Antibody changes against an XRE family transcriptional regulator

The target is an XRE family transcriptional regulator from Planctomycetota.

Target sequence: MDNMNLTQSLKAAAKRSGLSMLAISKATGLNYQTVHGFLKGERDIALSSAVKLADVLDLELRPKASKASKAAGTSKKGGR

Starting antibody Fv, numbered sequentially along each chain: VH: EVQLLESGGGLVQPGGSLRLSCAASGFGVSDARMSWVRQAPGKGLEWVSAITRLLGNTYYADSVKGRFTISRDNSKNTLYLQMNSLRAEDTAVYYCAKLTSDDDYWGQGTLVTVSS VL: DIQMTQSPSSLSASVGDRVTITCRASQSIDRALNWYQQKPGKAPKLLIYAADSLESGVPSRFSGSGSGTDFTLTISSLQPEDFATYYCQQTYDPEKFTFGQGTKVEIK

This is the structural model for those sequences.
Amino acid sequence: MDNMNLTQSLKAAAKRSGLSMLAISKATGLNYQTVHGFLKGERDIALSSAVKLADVLDLELRPKASKASKAAGTSKKGGR
Amino acid sequence: EVQLLESGGGLVQPGGSLRLSCAASGFGVSDARMSWVRQAPGKGLEWVSAITRLLGNTYYADSVKGRFTISRDNSKNTLYLQMNSLRAEDTAVYYCAKLTSDDDYWGQGTLVTVSS
Amino acid sequence: DIQMTQSPSSLSASVGDRVTITCRASQSIDRALNWYQQKPGKAPKLLIYAADSLESGVPSRFSGSGSGTDFTLTISSLQPEDFATYYCQQTYDPEKFTFGQGTKVEIK
């Protein structure tokens, strides 16, 4: 798995969700400092934590040209 | 490119069962959160059920919990909604939806009518 | 469960009018709120995500605002194609994505 693509995708999904980092922490059950450090780019996270984030943030992880792409205008999004 | 096509709707008596199918193309049903949303004739949208992408957790509205089961079959690229113990209030158009951080796609719906 | 209450339930307006629809959540949902448009016989279409972000391909006359519990969808100059029912949806609770009851906008 390309860690750069997954990290960028998770950050973008977090932004598009409209959730605060605290809300993400509660929804995933992950420690707030873990969520904060990861989303601010200060540290990596375990794969099991990334899975929880991806499921809460509704991240689609299939290969496609626009996945790590431009602004929100190239894909539809919403926390779902 | 992404298409969702619901089928399996119809007329069924109260207490009966029906299985809805949602055939997906342009993506794999296990690549995204998938949801069922229904709309009774002349009424608003009601979220029914979802299955998460990676963990496969399933969630249900209280009105259907214990009676409906969401599932997916990757070999057929199809999402299902098994509906048991159907009631008149389950009468609705049922939409299949791909709801992700990148995009939202909806099928055209399939009508389920629960009537004596 | 998070209850979403829309106001008004219906309204009539003329082409060119400014239309405002509100949505209230029973608890704070941050900015995790979508607005959908649904025309008769069609599936819903996403207009706004994260409370105020315009979905690609949606005309700029649509805008959203709010955070916490109170949210607004505005159509700055109503067009004939905007005759539809509008729904808000909370996405704060990843287990249950509940909708408001809808607001029907009719053209006079």
């Amino acid at each position: 798995m390309d860690n750069m693509n997954l990290t960028q995708s998770l950050k973008a999904a977090a932004k598009r969700s409209g959730l605060s980092m605290l809300a993400i922490s509660k929804a995933t059950g992950l420690n707030y400092q873990t969520v904060h450090g990861f989303l601010k780019g200060e540290r990596d996270i375990a794969l099991s934590s990334a899975v929880k984030l991806a499921d809460v943030l509704d991240l689609e992880l299939r290969p496609k040209a626009s996945k790590a792409s431009k602004a929100a205008g190239t894909s539809k999004k919403g926390g779902r | 490119e992404v298409q969702l096509l619901e089928s399996g709707g119809g007329l069924v008596q109260p207490g009966g069962s029906l299985r809805l199918s949602c055939a997906a193309s342009g993506f794999g049903v296990s690549d995204a959160r998938m949801s069922w949303v229904r709309q009774a004739p002349g009424k608003g949208l009601e979220w029914v059920s979802a299955i998460t992408r990676l963990l496969g957790n399933t969630y249900y509205a209280d009105s259907v919990k214990g009676r409906f089961t969401i599932s997916r079959d990757n070999s057929k690229n199809t999402l299902y909604l098994q509906m048991n113990s159907l009631r008149a209030e389950d009468t609705a158009v049922y939409y299949c939806a791909k709801l992700t951080s990148d995009d939202d796609y909806w099928g055209q719906g399939t009508l389920v009518t629960v009537s004596s | 469960d998070i209850q979403m209450t829309q106001s008004p339930s219906s309204l009539s307006a003329s082409v060119g009018d400014r239309v405002t629809i509100t949505c209230r959540a029973s608890q704070s949902i941050d900015r995790a709120l979508n607005w959908y448009q649904q025309k008769p016989g069609k599936a819903p279409k996403l207009l706004i995500y994260a409370a105020d972000s315009l979905e690609s391909g949606v005309p700029s006359r649509f805008s959203g605002s709010g955070s916490g519990t109170d949210f607004t969808l505005t159509i700055s100059s109503l067009q004939p194609e905007d005759f539809a029912t509008y729904y808000c949806q909370q996405t704060y609770d990843p287990e249950k994505f509940t909708f408001g009851q809808g607001t029907k906008v009719e053209i006079k």

Every structure and binding outcome here is a computational prediction, not an experimental observation.

Problem 1. What does heavy-chain F27→P + L99→F, together with light-chain N34→D + Y92→L, do to the starting design?

Solution. The combination is predicted to be strongly deleterious. Originally, light-chain Y92 in CDR-L3 rests against target L19 and A23, while the other three residues make little or no steady contact. The variant cannot be placed reliably, and no single change can be blamed. The start remains the running best.

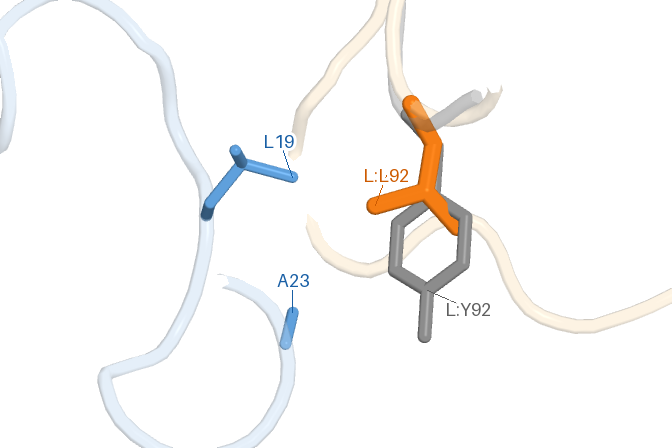
Light-chain Y92→L overlaid on the earlier pose, with the old side chain gray, the new one orange, and target L19 and A23 blue. Dashes in these pictures mark polar contacts in a single prediction; the text goes by what most predictions agree on, which may be fewer bonds.

Problem 2. How does light-chain P94→I, in CDR-L3, fare?

Solution. It gives a better predicted binder and becomes the running best. Proline touches target A27, whereas isoleucine lies against target V56, and heavy-chain A32 gains contact with target E60. The branched hydrocarbon side chain probably suits this nonpolar surface.

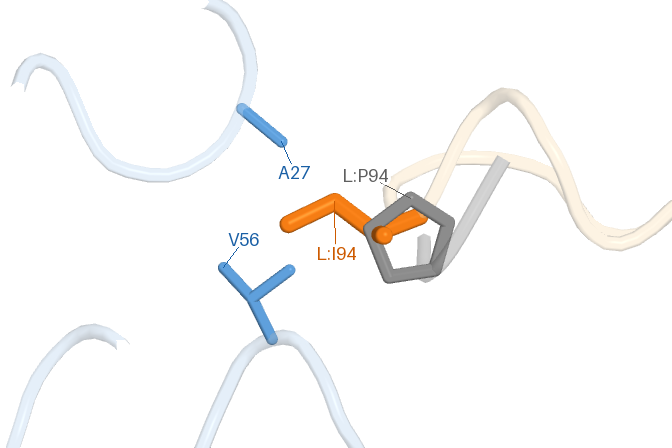
Light-chain P94→I with target A27 and V56.

Problem 3. What follows from light-chain D30→N, in CDR-L1?

Solution. This change is expected to hurt greatly and is dropped. Aspartate hydrogen-bonds to both the backbone and side chain of target S20; with asparagine, no dependable pose emerges. The two are similar in size, suggesting that S20 favors a charged hydrogen-bond acceptor.

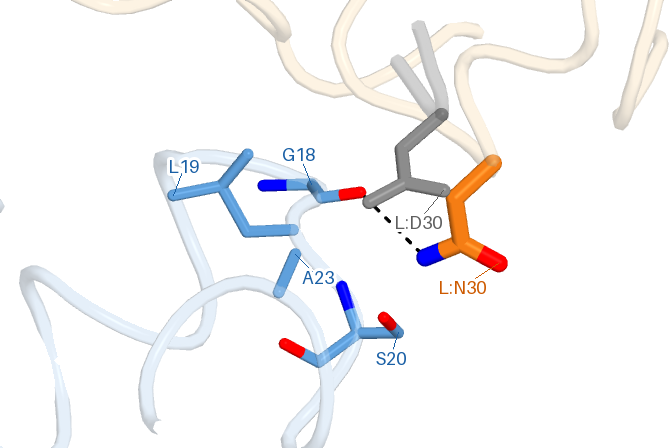
Light-chain D30→N with target G18, L19, S20 and A23.

Problem 4. What about light-chain D30→E?

Solution. It is predicted to be neutral, so D30 stays. Glutamate preserves both hydrogen bonds to target S20, suggesting that the carboxylate matters more than side-chain length. New contacts from heavy-chain L99 and light-chain Y36 to target R80 bring no evident advantage.

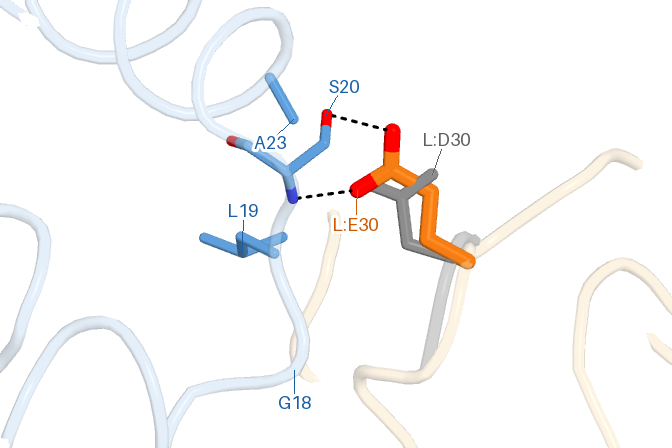
Light-chain D30→E with target G18, L19, S20 and A23.

Problem 5. How does light-chain F97→D, in CDR-L3, compare with the running best?

Solution. It is a poorer predicted binder and is set aside. Phenylalanine only grazes target D58, and aspartate makes no lasting contact. The antibody shifts, losing the packing of heavy-chain A32 on target E60 and light-chain D30 on target S20. The ring may support the binding loops, or an acid may be unwelcome near target D58.

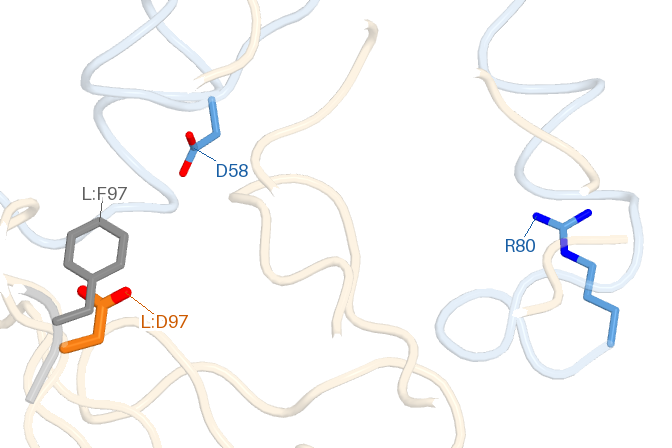
Light-chain F97→D with target D58 and R80.

Problem 6. What is the effect of heavy-chain S101→Q, in CDR-H3?

Solution. The change is predicted to be beneficial and joins light-chain I94 in the running best. Serine touches target A13 and hydrogen-bonds to target R16 and D58. In a shifted pose, glutamine lies against target S17, keeps a bond to D58 and adds one to the V56 backbone. Its longer polar side chain plausibly supplies the reach. Heavy-chain D102 also escapes the nearby like charge of target E60.

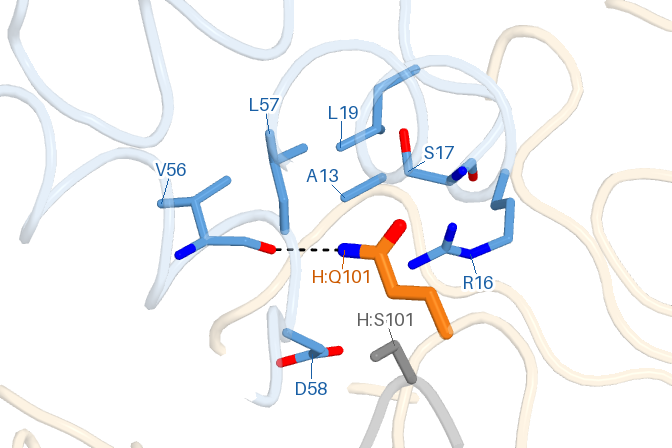
Heavy-chain S101→Q with target A13, R16, S17, V56 and D58.

Problem 7. What happens with heavy-chain T52→Y + L55→N + D104→W, together with light-chain R31→Q?

Solution. The result is a far poorer predicted binder, and none is kept. Beforehand, heavy-chain T52 and L55 hold target D55, heavy-chain D104 forms a salt bridge with target K70, and light-chain R31 pairs backbones with target G18. The variant has no trustworthy pose, and this trial cannot separate the four effects.

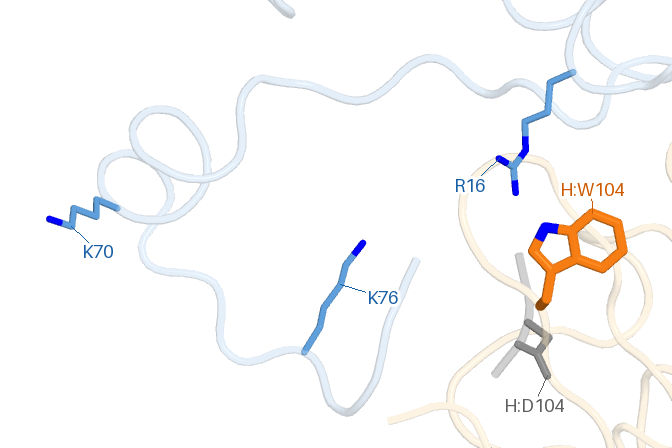
Heavy-chain D104→W with target R16, K70 and K76.

Problem 8. How does heavy-chain D31→K, in CDR-H1, fare?

Solution. It is expected to hurt, so aspartate stays. Lysine might seem a natural partner for target E60, but both residues only brush it. The pose moves, and the contacts do not explain the loss.

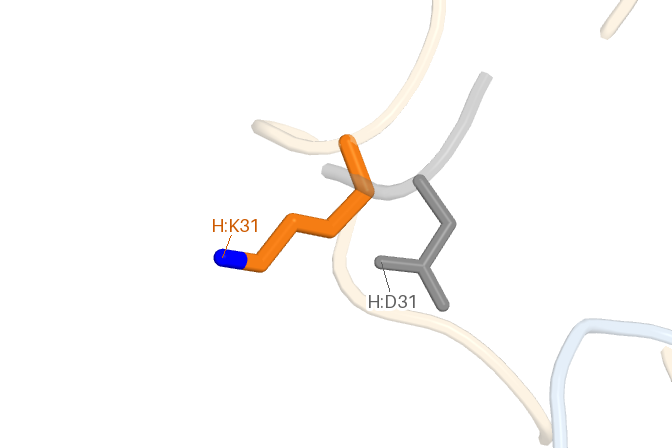
Heavy-chain D31→K, with no target residue near enough to draw.

Problem 9. What does light-chain Y92→E do?

Solution. It is predicted to be strongly deleterious and is discarded. Tyrosine covers target L19 and A23, while the glutamate variant has no reliable placement. Trading an aromatic ring for a charge beside nonpolar residues is probably costly in this setting.

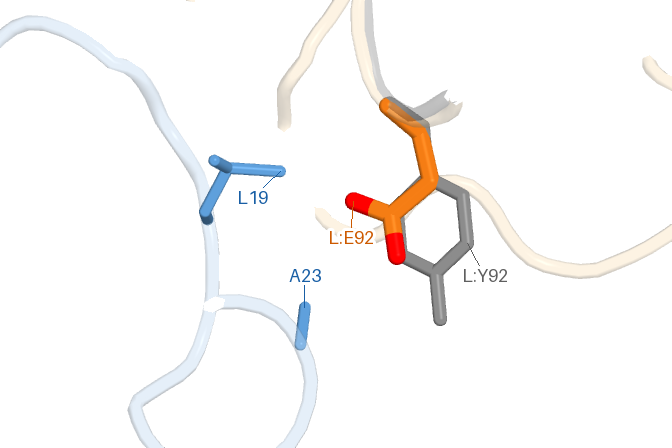
Light-chain Y92→E overlaid on the earlier pose, with target L19 and A23.

Problem 10. What comes of heavy-chain L55→F, in CDR-H2?

Solution. A poorer predicted binder results, and leucine stays. Phenylalanine retains contact with target V51 and D55 and adds K52, but loses the backbone hydrogen bond to D55. As the pose shifts, heavy-chain R53 gains such a bond, while heavy-chain Q101 loses its bond to target V56. The ring may be too bulky to preserve the surrounding fit.

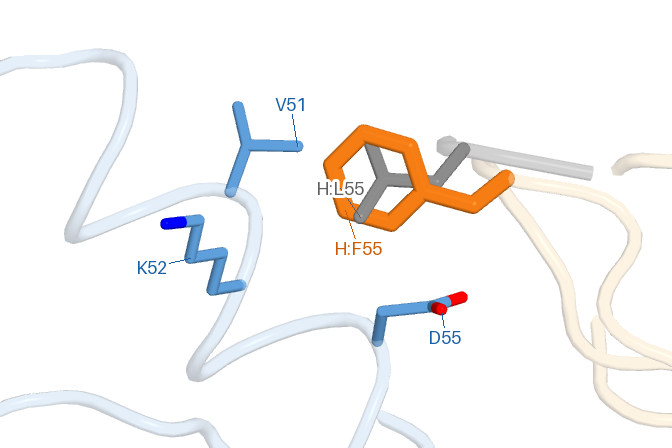
Heavy-chain L55→F with target V51, K52 and D55.

Problem 11. How does light-chain D30→N fare with heavy-chain Q101 present?

Solution. Again it is expected to hurt greatly and is dropped. Aspartate still makes two hydrogen bonds to target S20, and the variant again cannot be placed with confidence. This supports a need for a carboxylate near S20.

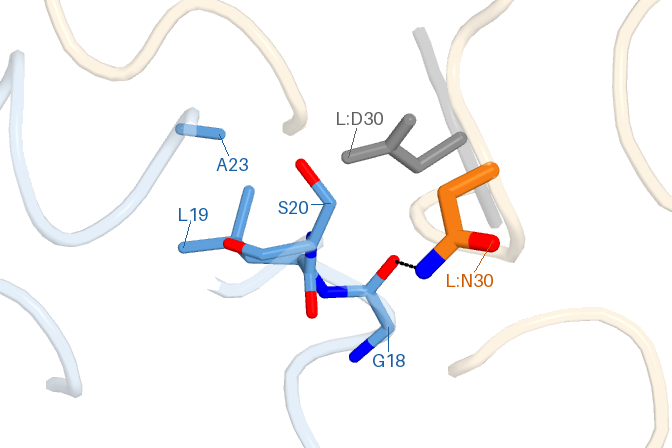
Light-chain D30→N with target G18, L19, S20 and A23.

Problem 12. What is the effect of heavy-chain L55→V?

Solution. It is predicted to be strongly deleterious, leaving the running best unchanged. Valine keeps leucine's contacts with target D55 but misses V51. In the altered pose, heavy-chain T52 loses its hold on target D55, and heavy-chain Q101 its bond to target V56. With valine apparently too short and phenylalanine too large, leucine seems well sized.

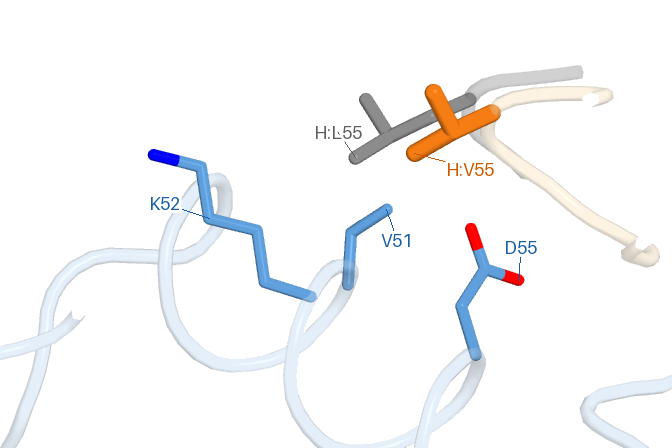
Heavy-chain L55→V with target V51, K52 and D55.

Problem 13. What happens with heavy-chain R53→L + L99→R, together with light-chain D30→N + Y92→E?

Solution. The combination is predicted to be beneficial, and all four changes enter the running best. The pose shifts, and light-chain E92, still touching target A23, takes over both S20 hydrogen bonds formerly made by light-chain D30. Light-chain N30 now bonds to the backbone of target G18 and L19. Each change is deleterious alone in the predictions, so they probably compensate for each other, keeping a carboxylate on S20.

In CDR-H2, heavy-chain R53 only skims the target, whereas L53 lies against target D55, D58 and E60 and bonds to D55 through its backbone. In CDR-H3, heavy-chain R99 grazes target D58, where leucine has no steady contact. The salt bridge from heavy-chain K98 to target E60 is lost. No single change can be credited with the gain.

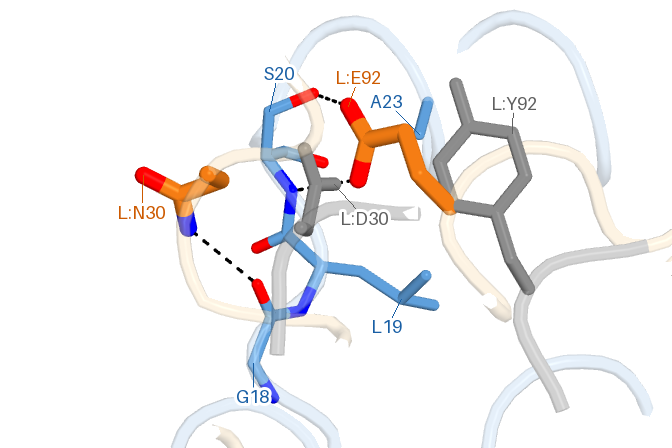
Light-chain D30→N + Y92→E with target G18, L19, S20 and A23.

Problem 14. What about light-chain F97→Y?

Solution. The prediction is neutral, and phenylalanine stays. Neither residue contacts the target steadily. Tolerance of tyrosine but not aspartate would fit a structural role for the ring.

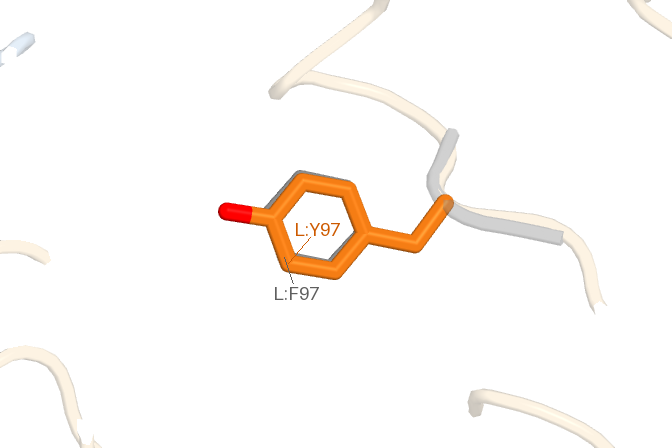
Light-chain F97→Y, with no target residue near enough to draw.

Problem 15. What follows from light-chain A32→L, in CDR-L1?

Solution. It makes a far poorer predicted binder and is not kept. Alanine pairs backbones with target G18 and nestles against L19; leucine yields no dependable pose. The larger side chain probably blocks this close approach.

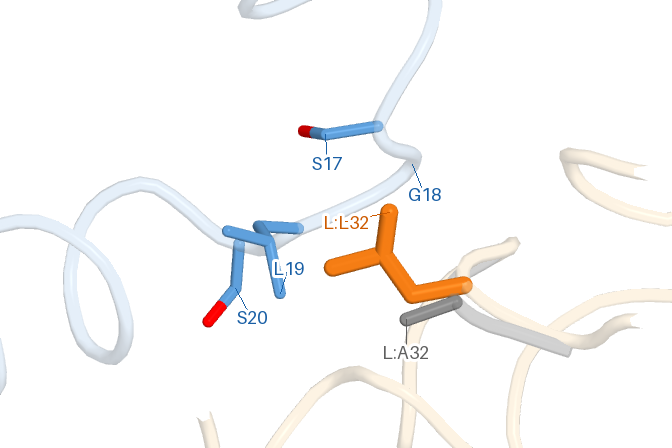
Light-chain A32→L overlaid on the earlier pose, with target S17, G18, L19 and S20.

The overall best comes from trial 13 and is a far better predicted binder than the start, with a confidently modelled interface. It carries heavy-chain R53→L + L99→R + S101→Q and light-chain D30→N + Y92→E + P94→I.

Final sequence: VH: EVQLLESGGGLVQPGGSLRLSCAASGFGVSDARMSWVRQAPGKGLEWVSAITLLLGNTYYADSVKGRFTISRDNSKNTLYLQMNSLRAEDTAVYYCAKRTQDDDYWGQGTLVTVSS VL: DIQMTQSPSSLSASVGDRVTITCRASQSINRALNWYQQKPGKAPKLLIYAADSLESGVPSRFSGSGSGTDFTLTISSLQPEDFATYYCQQTEDIEKFTFGQGTKVEIK

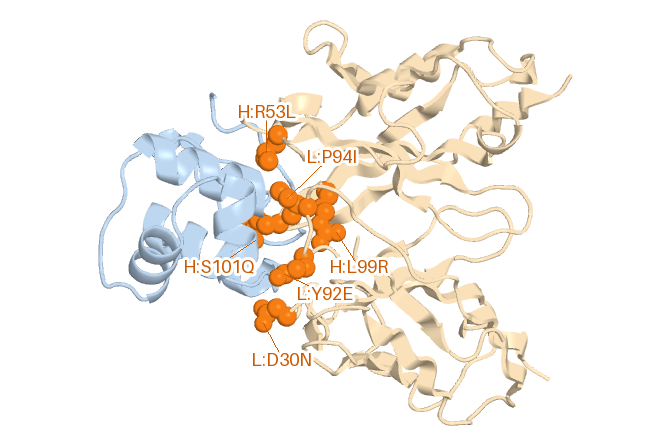
The final complex, with the target pale blue, the antibody pale orange and side chains that differ from the start as orange spheres.

At the target's G18–S20 loop, the predictions favor backbone pairing from light-chain R31 and a small A32, plus a carboxylate for S20. That acid can come from light-chain D30 or E30 alongside Y92, or from E92 alongside N30, as in the final combination. Nonpolar light-chain I94 suits target L19, A27 and V56.

Around target V51 and D55, they favor hydrogen bonding from heavy-chain T52 and leucines at heavy-chain 53 to 55. Target D58 takes a salt bridge from heavy-chain R33, while long, polar heavy-chain Q101 links target R16 and D58.

The predictions argue against leaving target S20 without an acid, enlarging light-chain A32, resizing heavy-chain L55, putting lysine at heavy-chain 31 or aspartate at light-chain 97, and making light-chain D30→N or Y92→E alone.